# Sequence changes in a 69-residue minibinder against an AIG2-like domain protein

The target was the gamma-glutamylcyclotransferase AIG2-like domain-containing protein from *Novosphingobium*; the sequence shown may be one domain of it.

Target sequence: MSLPRRLFFYGTLTHEHRNALTDTLLPRLGGRPRRGWVRGALFLRRDRQGGYPVLMPGAGCVRGWVYGGLRPIPRAVLAAFDAWEHCDPRRPGRGEYRRTVLVVHTRGGPLRAAAYLPNRRAVLGLRAVPGGDFAAHAAARGLAVLAE

Starting binder sequence: MSEETRRKLRFARRFAPFFKRLQRWLSRKARELKRSKRGKNRREKRRARRELREDRALLDEIIQRFMRR

Backbone model:
């Protein structure tokens, strides 16, 4: 699989959530973030650090941000995102997430970007995120996002 | 032990799996360079070495920024 030039983030790894990961990694993607959305649905999964969203195929809209675009993403930066998402691009089914190319609809039109989608597809019992906007949902409920 | 020291230890434990996976990735790249036997000419070998140096330097910088937080 060729290396992506753009990433789409829809959950905890956007500039809306200031923390060690976002402050360190996102600036290295370059450019300004572009607001966008993809077809699909968001569900909320809980872990020891709080909740995080999972994106599933579907007819709805999932809102997020596109990063990068003009230059190849540095290999070490992409490896850092892969490491955080527990994504193994050499064996995509083995990790927790895999990189998947999506069509992201932006103000400037559709574009292709890679996003991290869960390998584990079961959403039975998970709460849907209304409106497909994790940042708005987290803010409205006071949810911790990658709290230290 | 001071509270600041305790906070730093909690941070290091929380991110340890992330750092371990990054080091594994870098180690894998280095091994792949050494094991490359086929089809590579001198130009391709020089490019691969340069890329490894660049990846290592950037990864070190990323780790240091995490440790400053």
């Amino acid at each position: 699989m060729s290396l992506p030039r753009r990433l789409f983030f829809y959950g905890t790894l956007t500039h809306e959530h200031r923390n060690a990961l976002t402050d360190t990694l996102l600036p290295r993607l370059g450019g300004r973030p572009r607001r966008g959305w993809v077809r699909g649905a968001l569900f909320l999964r809980r872990d020891r650090q709080g909740g995080y969203p999972v994106l599933m195929p579907g007819a709805g809209c999932v809102r997020g941000w596109v990063y990068g675009g003009l230059r190849p993403i540095p290999r070490a930066v992409l490896a850092a995102f892969d490491a955080w998402e527990h994504c193994d691009p050499r064996r995509p089914g083995r990790g927790e997430y895999r990189r998947t190319v999506l069509v992201v609809h932006t103000r400037g039109g559709p574009l292709r970007a890679a996003a991290y989608l869960p390998n584990r597809r079961a959403v039975l019992g998970l709460r849907a995120v209304p409106g497909g906007d994790f940042a708005a949902h987290a803010a409205a409920r006071g949810l911790a996002v990658l709290a230290e | 032990m001071s509270e600041e020291t305790r906070r730093k230890l909690r941070f290091a434990r929380r991110f340890a799996p992330f750092f371990k996976r990054l080091q594994r990735w870098l180690s894998r790249k280095a091994r792949e360079l050494k094991r490359s036997k086929r089809g590579k000419n001198r130009r391709e070998k020089r490019r691969a070495r340069r890329e490894l140096r660049e990846d290592r330097a950037l990864l070190d910088e990323i780790i240091q920024r995490f440790m400053r937080r």

Every structure and every binding outcome reported here was computed, not measured.

## Ile62Phe and Arg69Tyr

The first mutant carried two substitutions in the binder, Ile62Phe and Arg69Tyr, and its predicted affinity fell sharply. The starting design therefore remained the incumbent. In it, Ile62 on helix 2 sat against target Thr24 and Leu25, while Arg69, in the C-terminal loop, lay on target Ala20. The model could not place the mutant with confidence, so neither aromatic ring had contacts that could be trusted. Phe62 may have been too bulky for the space Ile62 had filled, but the pair was not separated.

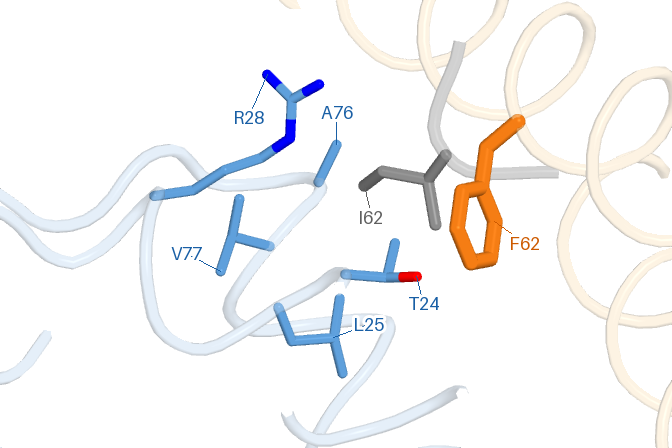
Close-up of Ile62Phe laid onto the earlier design's pose, with the old side chain gray, the new one orange, and target residues Thr24, Leu25, Arg28, Ala76 and Val77 blue. Dashes in these pictures mark polar contacts in a single prediction; the description keeps to bonds found in a majority of the models.

## Ile62Tyr and Arg65Gln

The next mutant combined Ile62Tyr with Arg65Gln, both on helix 2 of the binder. The modelled interface deteriorated greatly, and the incumbent was kept. Ile62 had packed against target Thr24 and Leu25, and Arg65 had also rested on Thr24. No reliable placement was obtained for the mutant. A plausible reason is that Tyr62 brought both extra bulk and a polar hydroxyl to a spot occupied by a compact, greasy side chain; the share due to Gln65 is unknown.

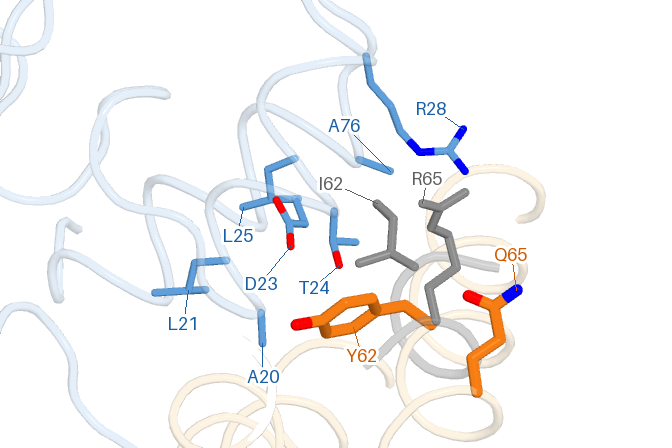
Close-up of Ile62Tyr and Arg65Gln laid onto the earlier design's pose, with target residues including Ala20, Asp23, Thr24 and Leu25.

## Glu51Leu and Leu58Lys

Glu51Leu and Leu58Lys were introduced together on helix 2, and the mutant was predicted to impair binding severely. The incumbent was unchanged. Its Glu51 had formed a salt bridge with target Arg75, and its Leu58 had packed on target Arg28 and Ala76. The model lost confidence in how the mutant docked. The charges offer a likely explanation: Leu51 could not pair with Arg75, and Lys58 placed a positive charge near the positively charged Arg28.

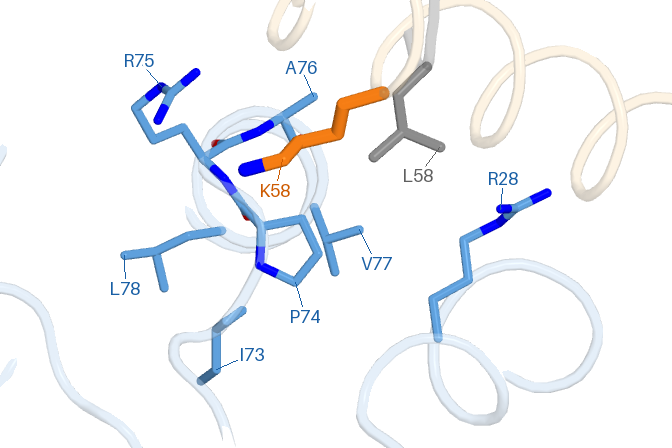
Close-up of Leu58Lys laid onto the earlier design's pose, with target residues including Arg28, Arg75, Ala76 and Val77.

## Arg14Lys and Trp25Thr

This mutant paired Arg14Lys with Trp25Thr on helix 1. Predicted affinity dropped by a large margin, leaving the incumbent in place. There, the Arg14 side chain had hydrogen-bonded to the backbone of target Ala147, and Trp25 had covered target Arg75, Ala76 and Ala79. The mutant gave no dependable docked arrangement. Thr25 is much smaller than tryptophan and probably left much of that surface uncovered, although Lys14 could also have contributed.

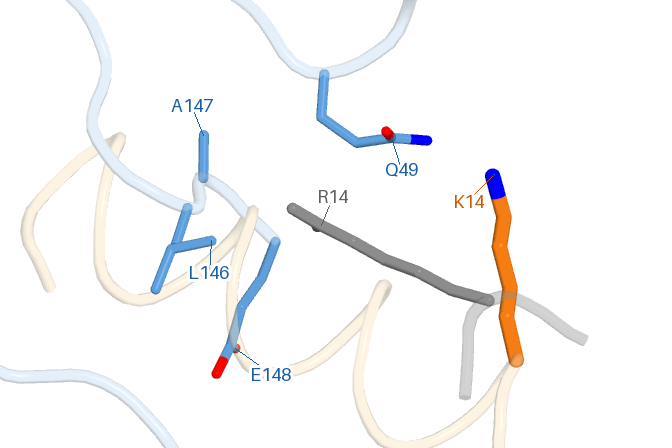
Close-up of Arg14Lys laid onto the earlier design's pose, with target residues Gln49, Leu146, Ala147 and Glu148.

## Phe18Ile and Trp25Met

Phe18Ile and Trp25Met replaced two aromatic residues of helix 1 with aliphatic ones. The combination was predicted to diminish binding strongly, so the incumbent was retained. Phe18 had nestled among target Leu21, Ala83 and Trp84, and Trp25 had lain across Arg75, Ala76 and Ala79. Both replacements were hydrophobic, yet the docked pose became unreliable. This suggests that greasiness alone was not enough and that the broad aromatic surfaces mattered, without showing which loss weighed more.

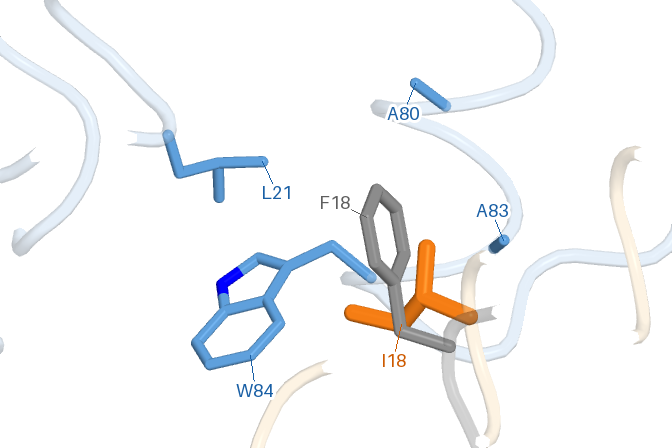
Close-up of Phe18Ile, with target residues Leu21, Ala80, Ala83 and Trp84.

## Glu32Leu and Glu61Val

Here two binder glutamates were replaced, one on each helix: Glu32Leu and Glu61Val. The modelled interface deteriorated greatly, and the incumbent stood. Glu32 had made only a marginal contact with target Arg90, whereas Glu61 had formed a salt bridge with target Arg28. No confident placement of the mutant emerged. Loss of the charge pair with Arg28 is the more obvious candidate, since valine cannot replace it, but the two substitutions were not tested apart.

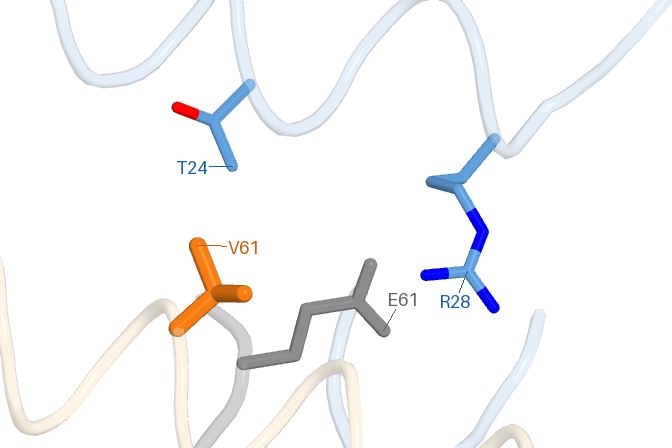
Close-up of Glu61Val, with target residues Thr24 and Arg28.

## Glu51Met and Ile62Pro

Glu51Met and Ile62Pro were both placed on helix 2. Predicted affinity again fell far below that of the incumbent, which was kept. Glu51 had been paired with target Arg75, and Ile62 had packed on target Thr24 and Leu25. The mutant's position on the target could not be modelled with confidence. Proline tends to disrupt helices, so Pro62 may have disturbed helix 2 itself as well as removing the isoleucine contacts; Met51 also gave up a negative charge.

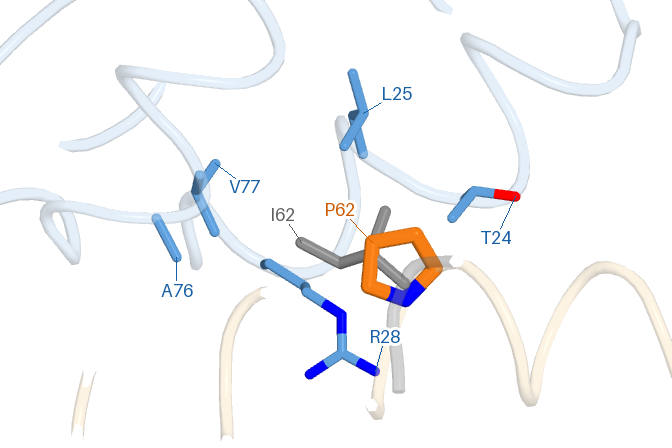
Close-up of Ile62Pro laid onto the earlier design's pose, with target residues Thr24, Leu25, Arg28, Ala76 and Val77.

## Arg21Met and Arg69Ala

The substitutions Arg21Met, on helix 1, and Arg69Ala, in the C-terminal loop, were predicted to impair binding, though the pose survived. The incumbent was not replaced. Its Arg21 side chain had hydrogen-bonded to the backbone of target Ala83 while packing on Ala83 and His86. Met21 kept only the packing on Ala83, and Ala69 hardly reached target Ala20, which Arg69 had covered. The lost hydrogen bond and the shortened side chain both fit the decline.

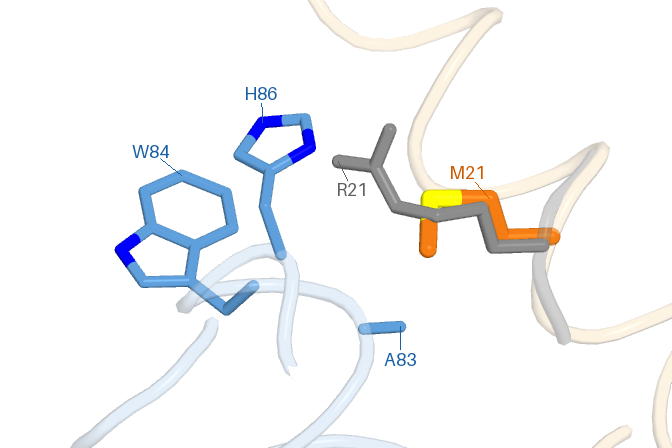
Close-up of Arg21Met, with target residues Ala83, Trp84 and His86.

## Ile62Gln

Ile62Gln was tested alone, and the mutant was predicted to diminish binding severely. The incumbent therefore carried on unchanged. Ile62 had packed on target Thr24 and Leu25; with Gln62, no trustworthy pose remained. Because nothing else differed, the predicted loss belonged to this position. The likely reason is polarity: glutamine is similar in reach to many hydrophobic side chains, but its amide is costly to bury beside a residue such as Leu25.

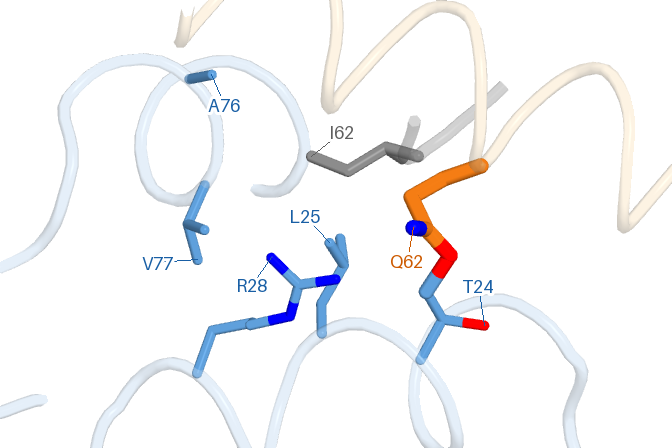
Close-up of Ile62Gln, with target residues Thr24, Leu25, Arg28, Ala76 and Val77.

## Glu32Gly

Glu32Gly, a single substitution on helix 1, improved the modelled interface, and the mutant became the incumbent. Glu32 had only grazed target Arg90, and Gly32 made no steady contact at all. Elsewhere, binder Leu22 moved its packing from target Ala83 to Ala79, Arg65 gained a hydrogen bond to Thr24, and Ile62 lost its contact with Leu25. These mixed changes did not clearly explain the gain, particularly as glycine usually weakens helices.

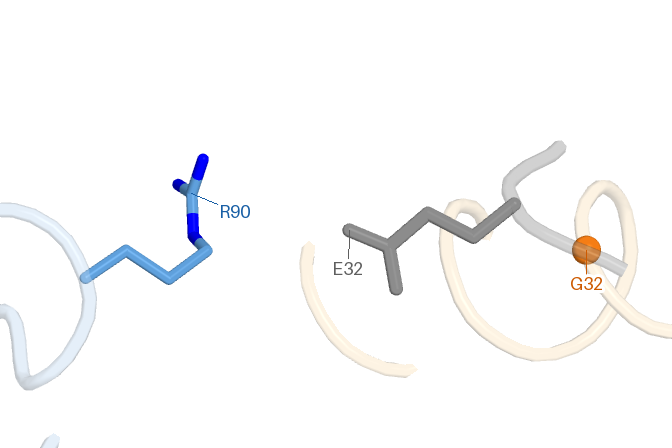
Close-up of Glu32Gly, with target residue Arg90.

## Phe18Tyr and Arg69Asn

Phe18Tyr and Arg69Asn were added to the Gly32 design. The predicted affinity fell sharply, and the incumbent held its place. Phe18 had packed on target Leu21, Ala83 and Trp84, while Arg69 had covered Asn19 and Ala20. The mutant could not be docked with confidence. Tyrosine retains the ring but adds a hydroxyl, which may have been poorly suited to these largely nonpolar surroundings; the effect of the shorter Asn69 could not be separated.

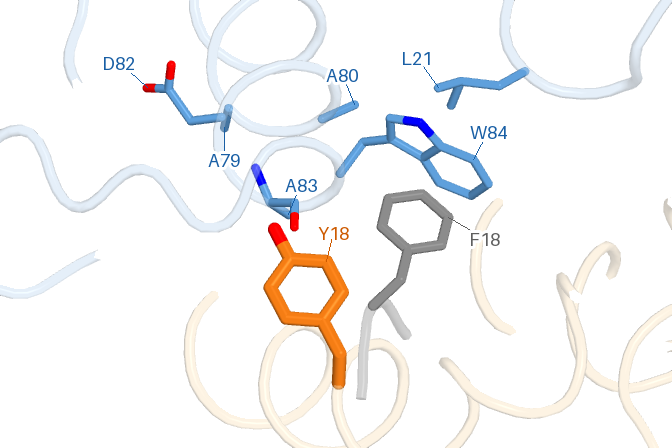
Close-up of Phe18Tyr laid onto the earlier design's pose, with target residues including Leu21, Ala80, Ala83 and Trp84.

## Arg14Lys and Arg69Gln

With Arg14Lys and Arg69Gln together, predicted affinity was essentially unchanged, so the incumbent was kept. In that design Arg14 had packed on and hydrogen-bonded to target Gln49. Lys14 gave this up for a marginal contact with Glu148. Gln69 still rested on target Ala20 but no longer on Asn19. The retained packing at Ala20 may have helped the mutant hold level, and in this pairing Lys14 was tolerated.

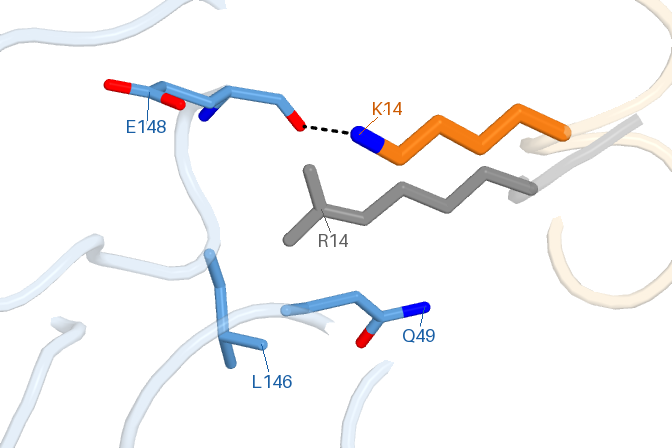
Close-up of Arg14Lys, with target residues Gln49, Leu146 and Glu148.

## Arg21Asn and Trp25Glu

Arg21Asn and Trp25Glu, both on helix 1, were predicted to impair binding greatly. The incumbent remained the Gly32 design. Its Arg21 side chain had hydrogen-bonded to the Ala83 backbone and packed on target Ala83 and His86; Trp25 had covered Arg75, Ala76 and Ala79. The mutant's pose was not reliable. Glu25 might have been expected to attract Arg75, but it lacked the large nonpolar surface that tryptophan laid over the neighbouring alanines, a probable cause of the loss.

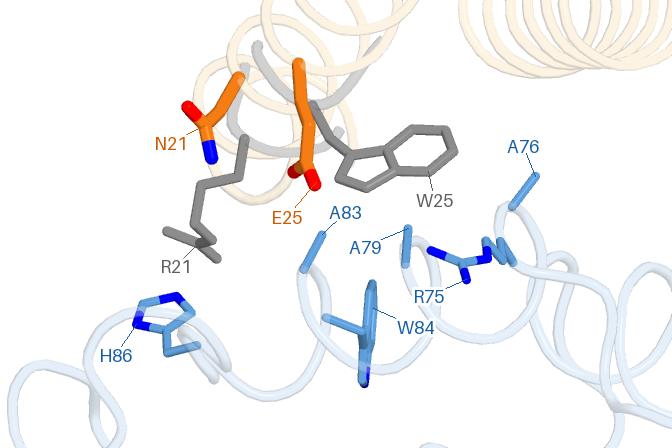
Close-up of Trp25Glu and Arg21Asn laid onto the earlier design's pose, with target residues including Arg75, Ala76, Ala79, Ala83 and His86.

## Arg65Tyr

Arg65Tyr was made alone on helix 2, and the modelled interface deteriorated. The incumbent was retained. Arg65 had packed on target Ala20 and hydrogen-bonded to Thr24. Tyr65 still packed on Ala20, and it exchanged the Thr24 bond for packing on, and a hydrogen bond to, Asp23. The contacts alone therefore did not account for the decline. One possibility is that a neutral tyrosine gave up a positive charge that was useful near the acidic Asp23.

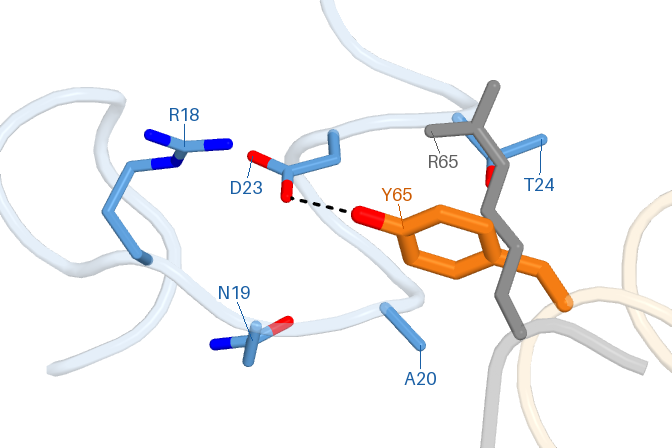
Close-up of Arg65Tyr, with target residues Arg18, Asn19, Ala20, Asp23 and Thr24.

## Leu22Phe and Ile62Leu

Leu22Phe on helix 1 and Ile62Leu on helix 2 were introduced together. The mutant was predicted to boost binding and became the incumbent. Phe22 packed on the same target residues as Leu22, Ala79 and Ala80. Leu62 kept the packing on Thr24 and added Leu21. Both replacements stayed hydrophobic, and the larger ring at 22 may have covered the alanine surface more fully, but the improvement could not be assigned to either one.

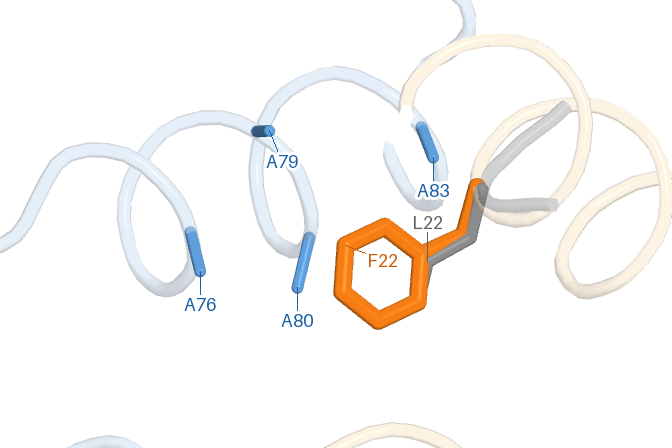
Close-up of Leu22Phe, with target residues Ala76, Ala79, Ala80 and Ala83.

## Phe18Met and Lys29His

Phe18Met and Lys29His, both on helix 1, lowered the predicted affinity, and the incumbent was kept. Phe18 had packed on target Leu21, Ala80, Ala83 and Trp84; Met18 held only Ala83 and Trp84. Position 29 went from no steady contact to a glancing one between His29 and target Arg75. The narrower reach of methionine is the likelier source of the decline, since His29 altered so little.

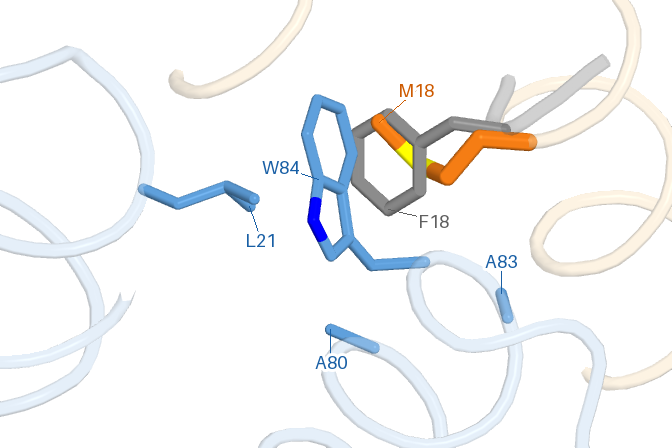
Close-up of Phe18Met, with target residues Leu21, Ala80, Ala83 and Trp84.

## Arg7Glu and Arg69Met

Arg7Glu on helix 1 and Arg69Met in the C-terminal loop improved the modelled interface, and the mutant became the incumbent. Position 7 had no steady target contact before or after. Arg69 had formed a salt bridge with target Glu148; Met69 instead packed on Asn19 and Ala20. The binder also shifted. Phe11 gained packing on Asn19, Ala20 and Leu21, while Phe15 lost Trp84 and Phe66 lost Ala20 and Leu21. Added nonpolar packing may have outweighed the lost charge pair, but the shift prevented a clean assignment.

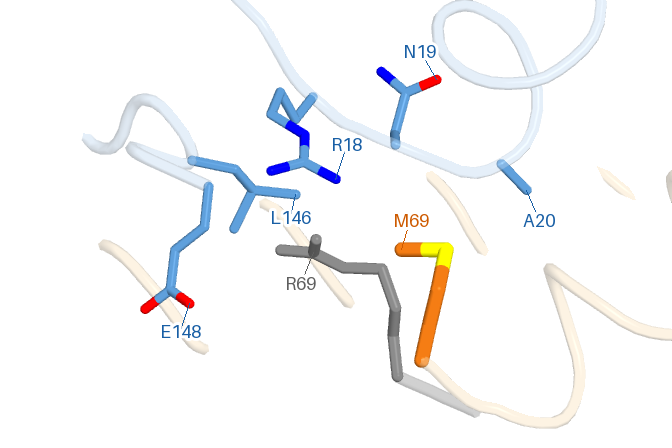
Close-up of Arg69Met, with target residues Arg18, Asn19, Ala20, Leu146 and Glu148.

## The final design

The last incumbent was the best design overall, carrying Arg7Glu, Leu22Phe, Glu32Gly, Ile62Leu and Arg69Met. Its predicted affinity was far higher than that of the starting design, and its pose was modelled with confidence.

Final binder sequence: MSEETREKLRFARRFAPFFKRFQRWLSRKARGLKRSKRGKNRREKRRARRELREDRALLDELIQRFMRM

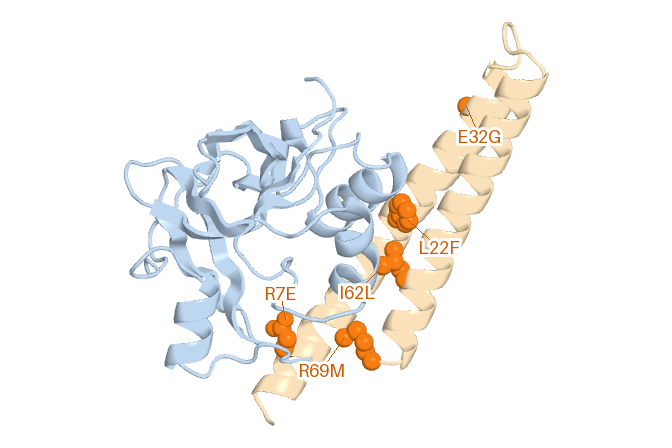
The whole final complex, with the target pale blue, the binder pale orange, and the side chains that differ from the start shown as orange spheres.

## What this target wants from a binder

The predictions favored a hydrophobic face on helix 1, set against the target's alanine-rich helical surface and Trp84. Position 18 called for phenylalanine: isoleucine, tyrosine and methionine all accompanied losses, though always beside a second substitution. Position 25 favored tryptophan over threonine, methionine or glutamate, with the same reservation. Phenylalanine at 22 appeared in a successful pair, and Phe11 joined the interface in the final pose.

On helix 2, position 62 favored a branched aliphatic side chain. Glutamine failed there on its own, and phenylalanine, tyrosine and proline failed in pairs. Leucine at 58 and glutamate at 61, facing target Arg28, were best kept, although their replacements were never isolated.

Around this core, the predictions favored arginine at 21, bonded to the Ala83 backbone, and at 65, near Thr24 and Asp23. Lysine at 14 was tolerated in one pairing. At 69, methionine suited the Asn19 and Ala20 surface within a successful pair. The main things to avoid were polar or helix-breaking residues at 62, small or charged replacements for Trp25, and added positive charge beside target Arg28.